The starting design was a nanobody modelled against a GNAT family acetyltransferase from Umboniibacter, with its three CDR loops spread across the target's strands, a loop and a helix. Every structure and binding effect described here was calculated, and none was observed in an experiment.

The target's sequence: MSEAVTVYYLAIESADFVAVSSQPEGCEIKQSTQSVGALNAFFYRWVGADWGWTDKLELTSEQWQTHAEGCELWIIYDRGTPAGYFELATEKGVTDLQYFGLAPHAVGRGLGKFALEFAIAQGLLRSPKLTVNTCTWDHPAALPNYLARGFKPLYQEVEQRE

The starting nanobody: QVQLVETGGGLVQTGGSLRLSCKASGRTSSLRAMGWFRQAPGKERDFVAKIRVIFGLTTYADSVKGRFTISRDNASNMVYLLMNNLKPEDTAVYYCAASVIPGFDKDNAEDYLYWGQGTQVTVSS

Predicted structure:
């Protein structure tokens, strides 16, 4: 049975960015500086499992390596344990926050707001404009959290999903 | 899962023009690039043009630069290929293709996960 899913496309610029969160105790965010596609695939499967992230599940190892070489992988740690990730992809004047999410064990532990602000700050260091999209299948706090940090709507679309 | 459906193919005389359309449906928010390939009888499938979904950057095969224009309507998930000054060597089945893979810089068919059924373009002498 198909379901209508709304996808929101958003953008933010430095002048609109609002960062109010303090770094939670034990929270560290580090870039994985070598491109290792298997690591991106792991986080995609792990973080996306509850949110319907299925479009890349059948990518080959070579395709995941191509994916990894096209973006930066950042890992969110909670007291030494990986707790989530985000990816930034940059091309002339625009950076996209292509994935952002917490692992199931870390949702609701107060990490998300700081981690999102950190990700936006990193994106805006690379480009004057940072984009993201989110949909009605994602965590219900996702869209409000983006808007609260200064993201503005660009457009939206409706997808039919099974 | 993304479905791609091409329209707009047909028969045209040398020097003529056609506009191909490709409608994407399904989980289109995962797409990072859309483009066109073509395959003439007895030949390999060749890259024609692509457009980056988020960034809008376009890339063209050398053989079509200046004659073909790729464009995309974000709200409708339509991709267009405007083909001007057509030549007999442009005769081929044209395929719409889409990729979820970011940041690739080679235009190999292997990087495109989704393919349309193809539409025939025939350019007569």
């Amino acid at each position: 049975m198909s379901e209508a899913v709304t996808v929101y496309y958003l953008a933010i610029e430095s002048a609109d960015f609002v960062a109010v969160s303090s770094q939670p105790e034990g929270c560290e965010i580090k870039q994985s500086t070598q491109s290792v596609g298997a690591l991106n695939a792991f986080f995609y499967r792990w973080v996306g499992a509850d949110w319907g992230w299925t479009d890349k599940l059948e990518l080959t190892s070579e395709q995941w390596q191509t994916h990894a070489e096209g973006c930066e992988l950042w890992i969110i740690y909670d007291r030494g344990t990986p707790a989530g990730y985000f990816e930034l992809a940059t091309e002339k004047g625009v950076t996209d926050l292509q994935y952002f999410g917490l692992a199931p064990h870390a949702v609701g532990r107060g990490l998300g707001k700081f981690a999102l602000e950190f990700a936006i700050a990193q994106g805006l260091l690379r480009s004057p404009k940072l984009t993201v999209n989110t949909c009605t299948w994602d965590h219900p706090a996702a869209l409000p959290n983006y808007l609260a940090r200064g993201f503005k709507p660009l457009y939206q679309e409706v997808e039919q999903r099974e | 899962q993304v479905q791609l459906v091409e329209t707009g193919g047909g028969l045209v005389q040398t020097g003529g023009s056609l506009r191909l359309s490709c409608k994407a449906s399904g989980r289109t928010s995962s797409l990072r690039a859309m483009g066109w390939f073509r395959q003439a009888p007895g030949k390999e499938r060749d890259f024609v043009a692509k457009i980056r979904v988020i960034f809008g950057l376009t890339t063209y095969a050398d053989s079509v630069k200046g004659r073909f224009t790729i464009s995309r309507d974000n709200a409708s998930n339509m991709v267009y290929l405007l083909m001007n000054n057509l030549k007999p060597e442009d005769t081929a089945v044209y395929y719409c293709a889409a990729s979820v893979i970011p940041g690739f810089d080679k235009d190999n068919a292997e990087d495109y996960l989704y393919w349309g059924q193809g539409t025939q373009v025939t350019v007569s002498s």

Numbering runs sequentially along each chain, without an antibody scheme. In CDR1, R27 to S30 hydrogen-bonded to the target's G52, T54, D55, E157 and E159. CDR2 lay against the target's E91, V94 and D96, while CDR3 reached the target's K56, L59 and the helix carrying Q63, T66 and H67.

The first mutant, G to P at position 26 with S to N at position 29, was computed to be strongly unfavorable. G26 had only grazed the target's E159, whereas S29 had hydrogen-bonded to it through both backbone and side chain. The mutant could not be placed reliably. Proline may have constrained CDR1, or asparagine may have crowded the serine's site.

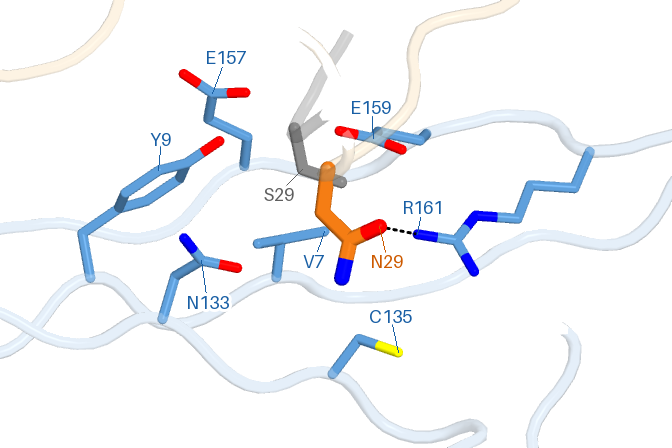
S to N at position 29 near the target's V7, E159 and R161, with the old side chain gray, the new one orange and target residues blue. In every panel, a dashed line is a polar contact in that particular model; the text goes by what most predictions agree on, which may be fewer bonds.

R to L at position 27 with I to S at position 101 was far inferior to the start by the score. R27 had hydrogen-bonded to the target's G52 and T54, which a leucine side chain cannot do. I101 had rested on the target's helix, where serine offers little nonpolar surface. No dependable pose emerged, and either swap could have been responsible.

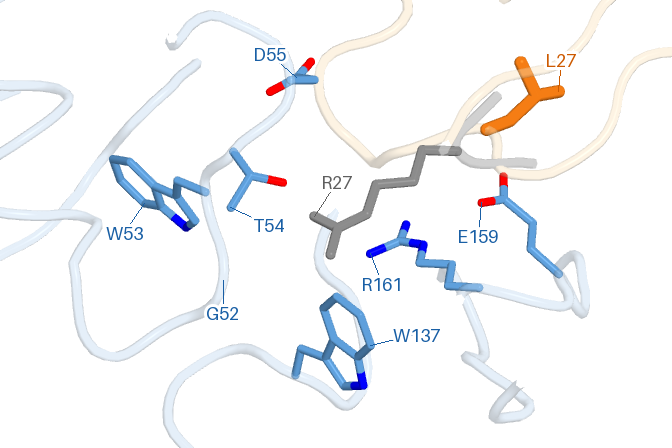
R to L at position 27, beside the target's G52, T54, D55 and W137.

Combining G to R at position 26 with S to K at position 30 was also computed to be very unfavorable, and the pose was again uncertain. S30 had hydrogen-bonded to the target's D55. Lysine complements that charge but may have been too long for the space, though the arginine could also have been to blame.

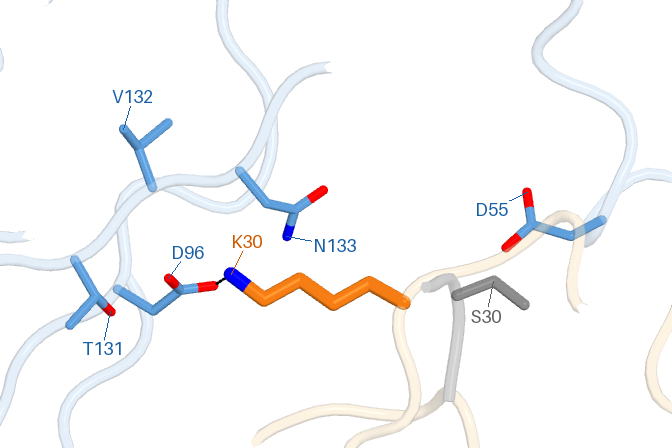
S to K at position 30, near the target's D55, D96 and N133.

I to L at position 101 with D to N at position 111, both in CDR3, was superior to the start by the score. Leucine kept isoleucine's contact with the target's T66 and H67, though not Q63, and N111 brushed T66, where aspartate had made no lasting contact. The binder's R32 also gained a hydrogen bond to the target's Q98. Neither swap could be credited alone, and both entered the running best.

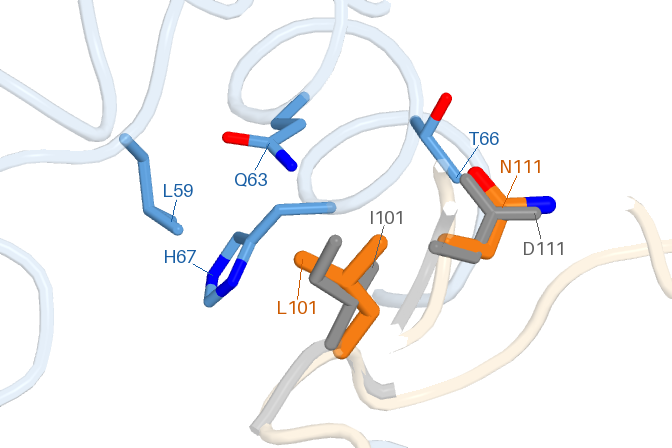
I to L at position 101 and D to N at position 111, by the target's L59, Q63, T66 and H67.

I to H at position 54 with N to Q at position 111 came out inferior to this running best by the score. Q111 hydrogen-bonded to the target's T66, but in CDR2, H54 lay against the target's Y9 instead of D96, and the framework's N74 left the target's Y155. The new bond apparently did not pay for that rearrangement.

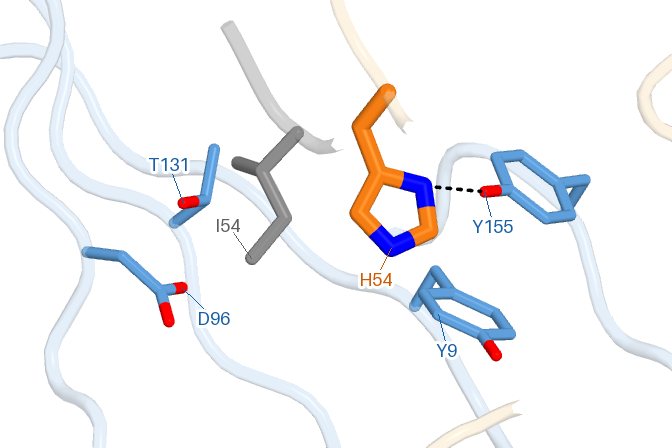
I to H at position 54, among the target's Y9, D96, T131 and Y155.

G to L at position 26, on its own, was computed to be about neutral and was not kept. Like glycine, leucine only skimmed the target's E159 and Q160, so this position on the rim did not seem to require glycine.

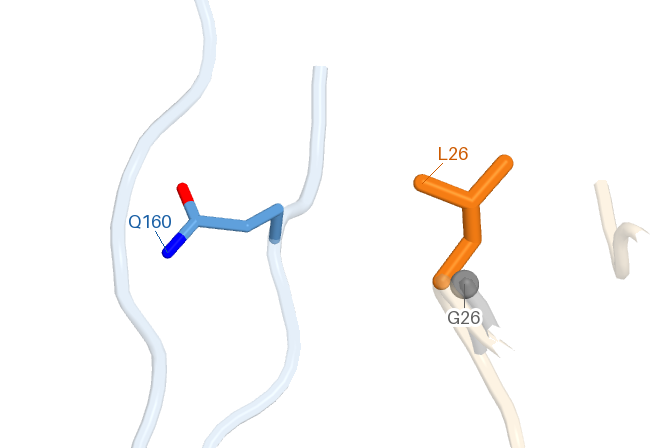
G to L at position 26, next to the target's Q160.

L to G at position 57 with P to R at position 102 was level with the running best by the score, and was set aside. Proline had touched the target's H67, G70, C71 and Q98; arginine instead formed a salt bridge with D96 and a hydrogen bond to Q98. Glycine gave up leucine's contact with the target's E91, so gains and losses may have cancelled.

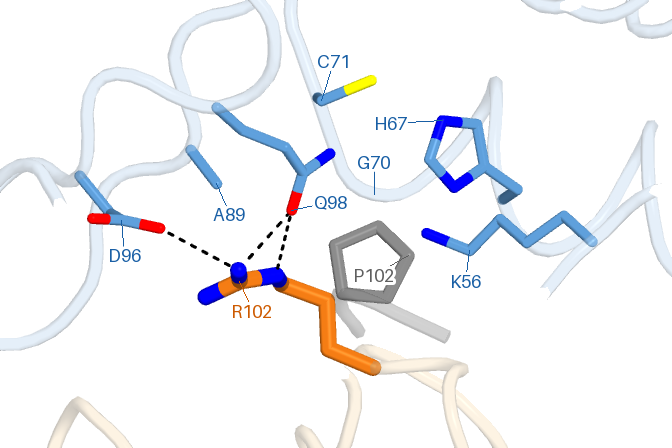
P to R at position 102, with the target's H67, A89, D96 and Q98.

A mutant with T to A at position 28 and L to G at position 101 was computed to be highly unfavorable. Alanine kept the backbone bond to the target's E159 but lacked the hydroxyl that had bonded to E157. Glycine left the target's T66 and H67, and CDR2 shifted as well. Trimming side chains at both sites probably weakened the predicted grip.

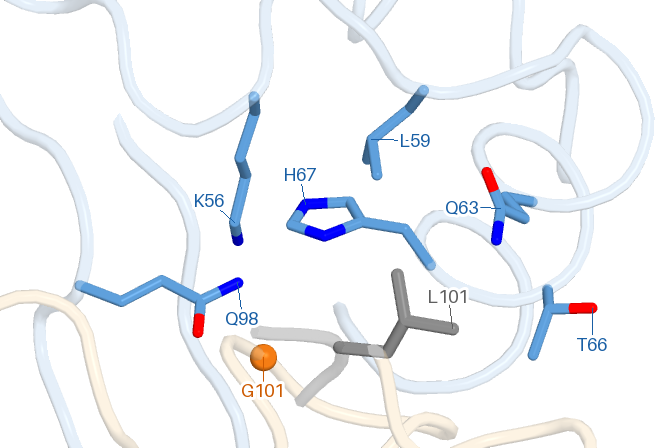
L to G at position 101, facing the target's K56, Q63, T66 and H67.

By the score, G to K at position 26 was inferior to the running best. Lysine grazed the target's E159 and Q160 just as glycine had, forming no salt bridge. Farther off, the binder's F55 lost the target's E91, and the binder's E110 lost its bond to the target's Q63. The local contacts did not explain why lysine fared worse than leucine.

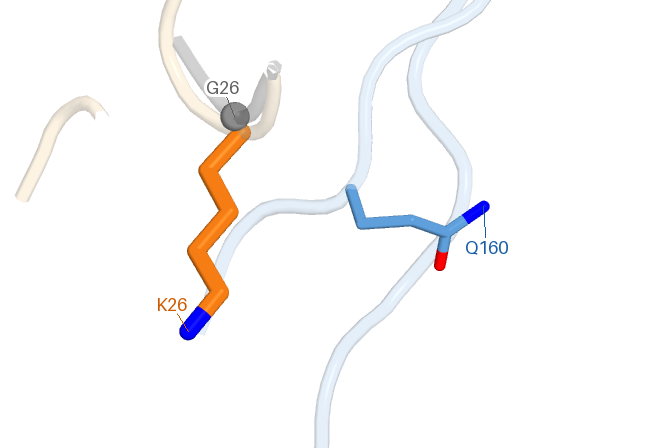
G to K at position 26, next to the target's Q160.

S to E at position 29 with L to M at position 57 was computed to be unfavorable. Methionine kept contact with the target's E91 and added K92. Glutamate formed a salt bridge with the target's R161, but forfeited serine's bonds to E159 and brought negative charge close to D55 and E159. Repulsion in that acidic neighborhood was a plausible cause.

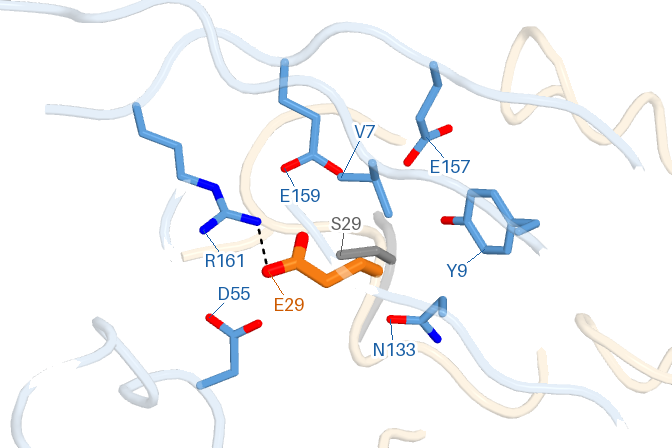
S to E at position 29, among the target's V7, D55, E159 and R161.

G to M at position 26 with L to D at position 113 proved greatly inferior by the score, and the model found no convincing placement. CDR3's L113 had rested on the target's L59, a nonpolar partner poorly suited to aspartate. Since position 26 had tolerated leucine, aspartate was the likelier culprit, though it was not tested alone.

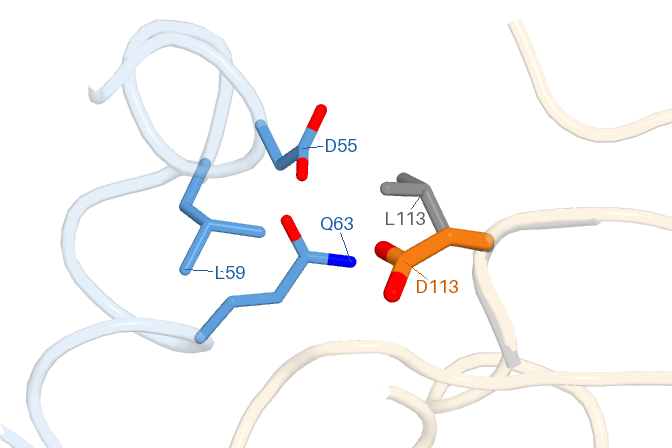
L to D at position 113, laid onto the earlier design's pose beside the target's D55, L59 and Q63.

P to S at position 102 with N back to D at position 111 was computed to make little difference, so the running best stood. Unlike proline, serine has a backbone NH and a hydroxyl, and it hydrogen-bonded to the target's H67 and Q98. D111 brushed the target's T66 much as asparagine had, while the binder's R27 lost a salt bridge to the target's D55.

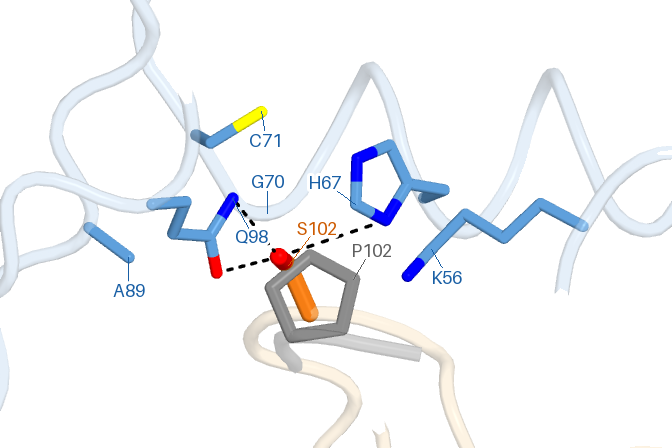
P to S at position 102, near the target's H67, G70 and Q98.

N to D at position 111 with L to V at position 113 was inferior by the score. Position 111 stayed peripheral, but the shorter valine hardly reached the target's L59, and the binder's S30 lost its bond to the target's D55. This suggested that leucine's length mattered, although the aspartate may have contributed.

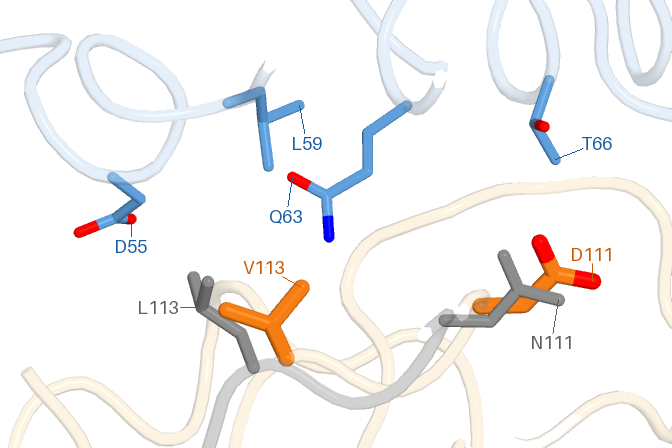
L to V at position 113 and N to D at position 111, by the target's L59, Q63 and T66.

I to L at position 54 with P to S at position 102 was computed to be favorable, and became the running best. L54 lay on the target's D96 as isoleucine had, S102 again hydrogen-bonded to the target's H67 and Q98, and the binder's L101 added contact with the target's L59 and Q63. Serine had earlier been part of a neutral pair, so L54 or the retained N111 may have mattered too.

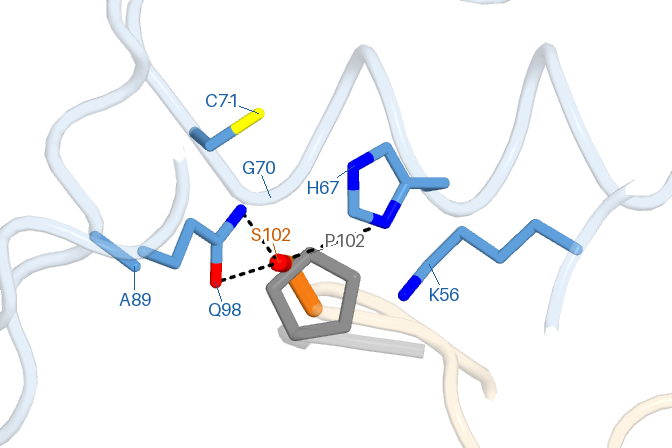
P to S at position 102, with the target's H67, G70, C71 and Q98.

Against that design, L to R at position 54 with V to E at position 100 was inferior by the score. Arginine added a salt bridge with the target's D96. Glutamate kept the backbone bond to the target's K56 but lost valine's snug contact with it and moved next to D55. Those like charges may have outweighed the new bridge.

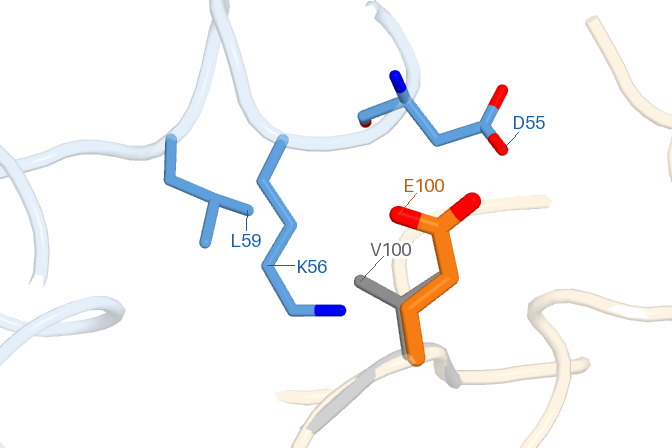
V to E at position 100, beside the target's D55, K56 and L59.

The lone swap of G to W at position 103 was computed to be unfavorable. Glycine had skimmed the target's T66, H67 and G70, and tryptophan pressed on G70. The contacts showed no clear penalty, but CDR3 may have needed glycine's small size or flexibility.

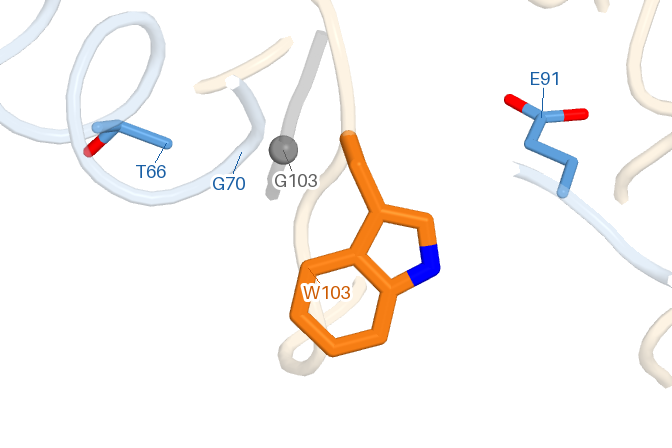
G to W at position 103, near the target's T66, G70 and E91.

F to T at position 55 was superior to the running best by the score, and was kept. Phenylalanine had leaned on the target's V94; threonine preserved that contact and hydrogen-bonded to E91. The binder's L54 also gained the target's E91 and T131, although L57 lost E91. A small side chain with both a methyl and a hydroxyl seemed to suit this partly polar surface.

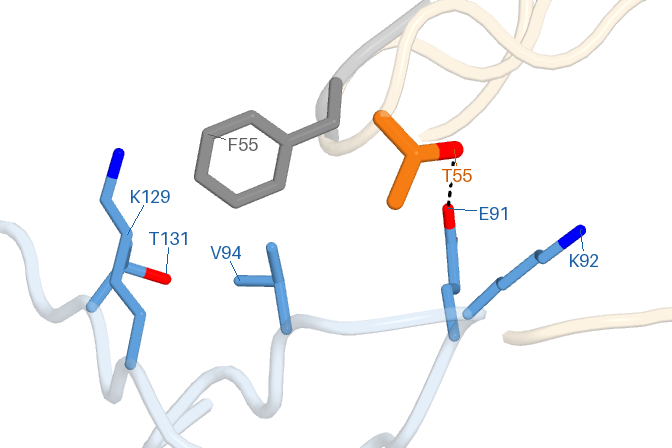
F to T at position 55, among the target's E91, K92, V94 and T131.

That mutant, carrying L54, T55, L101, S102 and N111, was the best overall. It was far superior to the start by the score, and its interface was predicted with confidence.

Its sequence: QVQLVETGGGLVQTGGSLRLSCKASGRTSSLRAMGWFRQAPGKERDFVAKIRVLTGLTTYADSVKGRFTISRDNASNMVYLLMNNLKPEDTAVYYCAASVLSGFDKDNAENYLYWGQGTQVTVSS

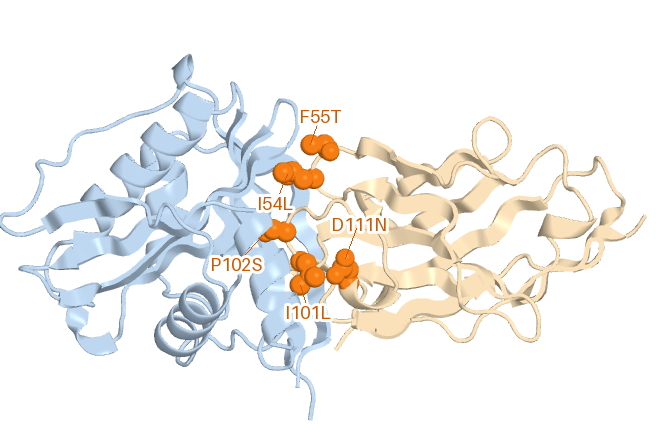
The whole final complex, with the target pale blue, the binder pale orange and side chains that differ from the start as orange spheres.

Against this target, the predictions favored keeping CDR1's polar network: R27 for the target's G52, T54 and D55, and small hydroxyl side chains at positions 28 to 30 for the target's E157, E159 and D55. In CDR2, they favored R52, L54 and T55 against the target's E91, V94 and D96. In CDR3, they favored V100 on the target's K56, leucines at positions 101 and 113 around the target's L59 and helix, and S102 bonding to the target's H67 and Q98. They argued against acidic side chains near the target's D55 and E159, shrinking those leucines, lysine at position 26 and tryptophan at position 103. Many of these preferences came from paired swaps and remained tentative, and an added salt bridge did not by itself signal better predicted binding.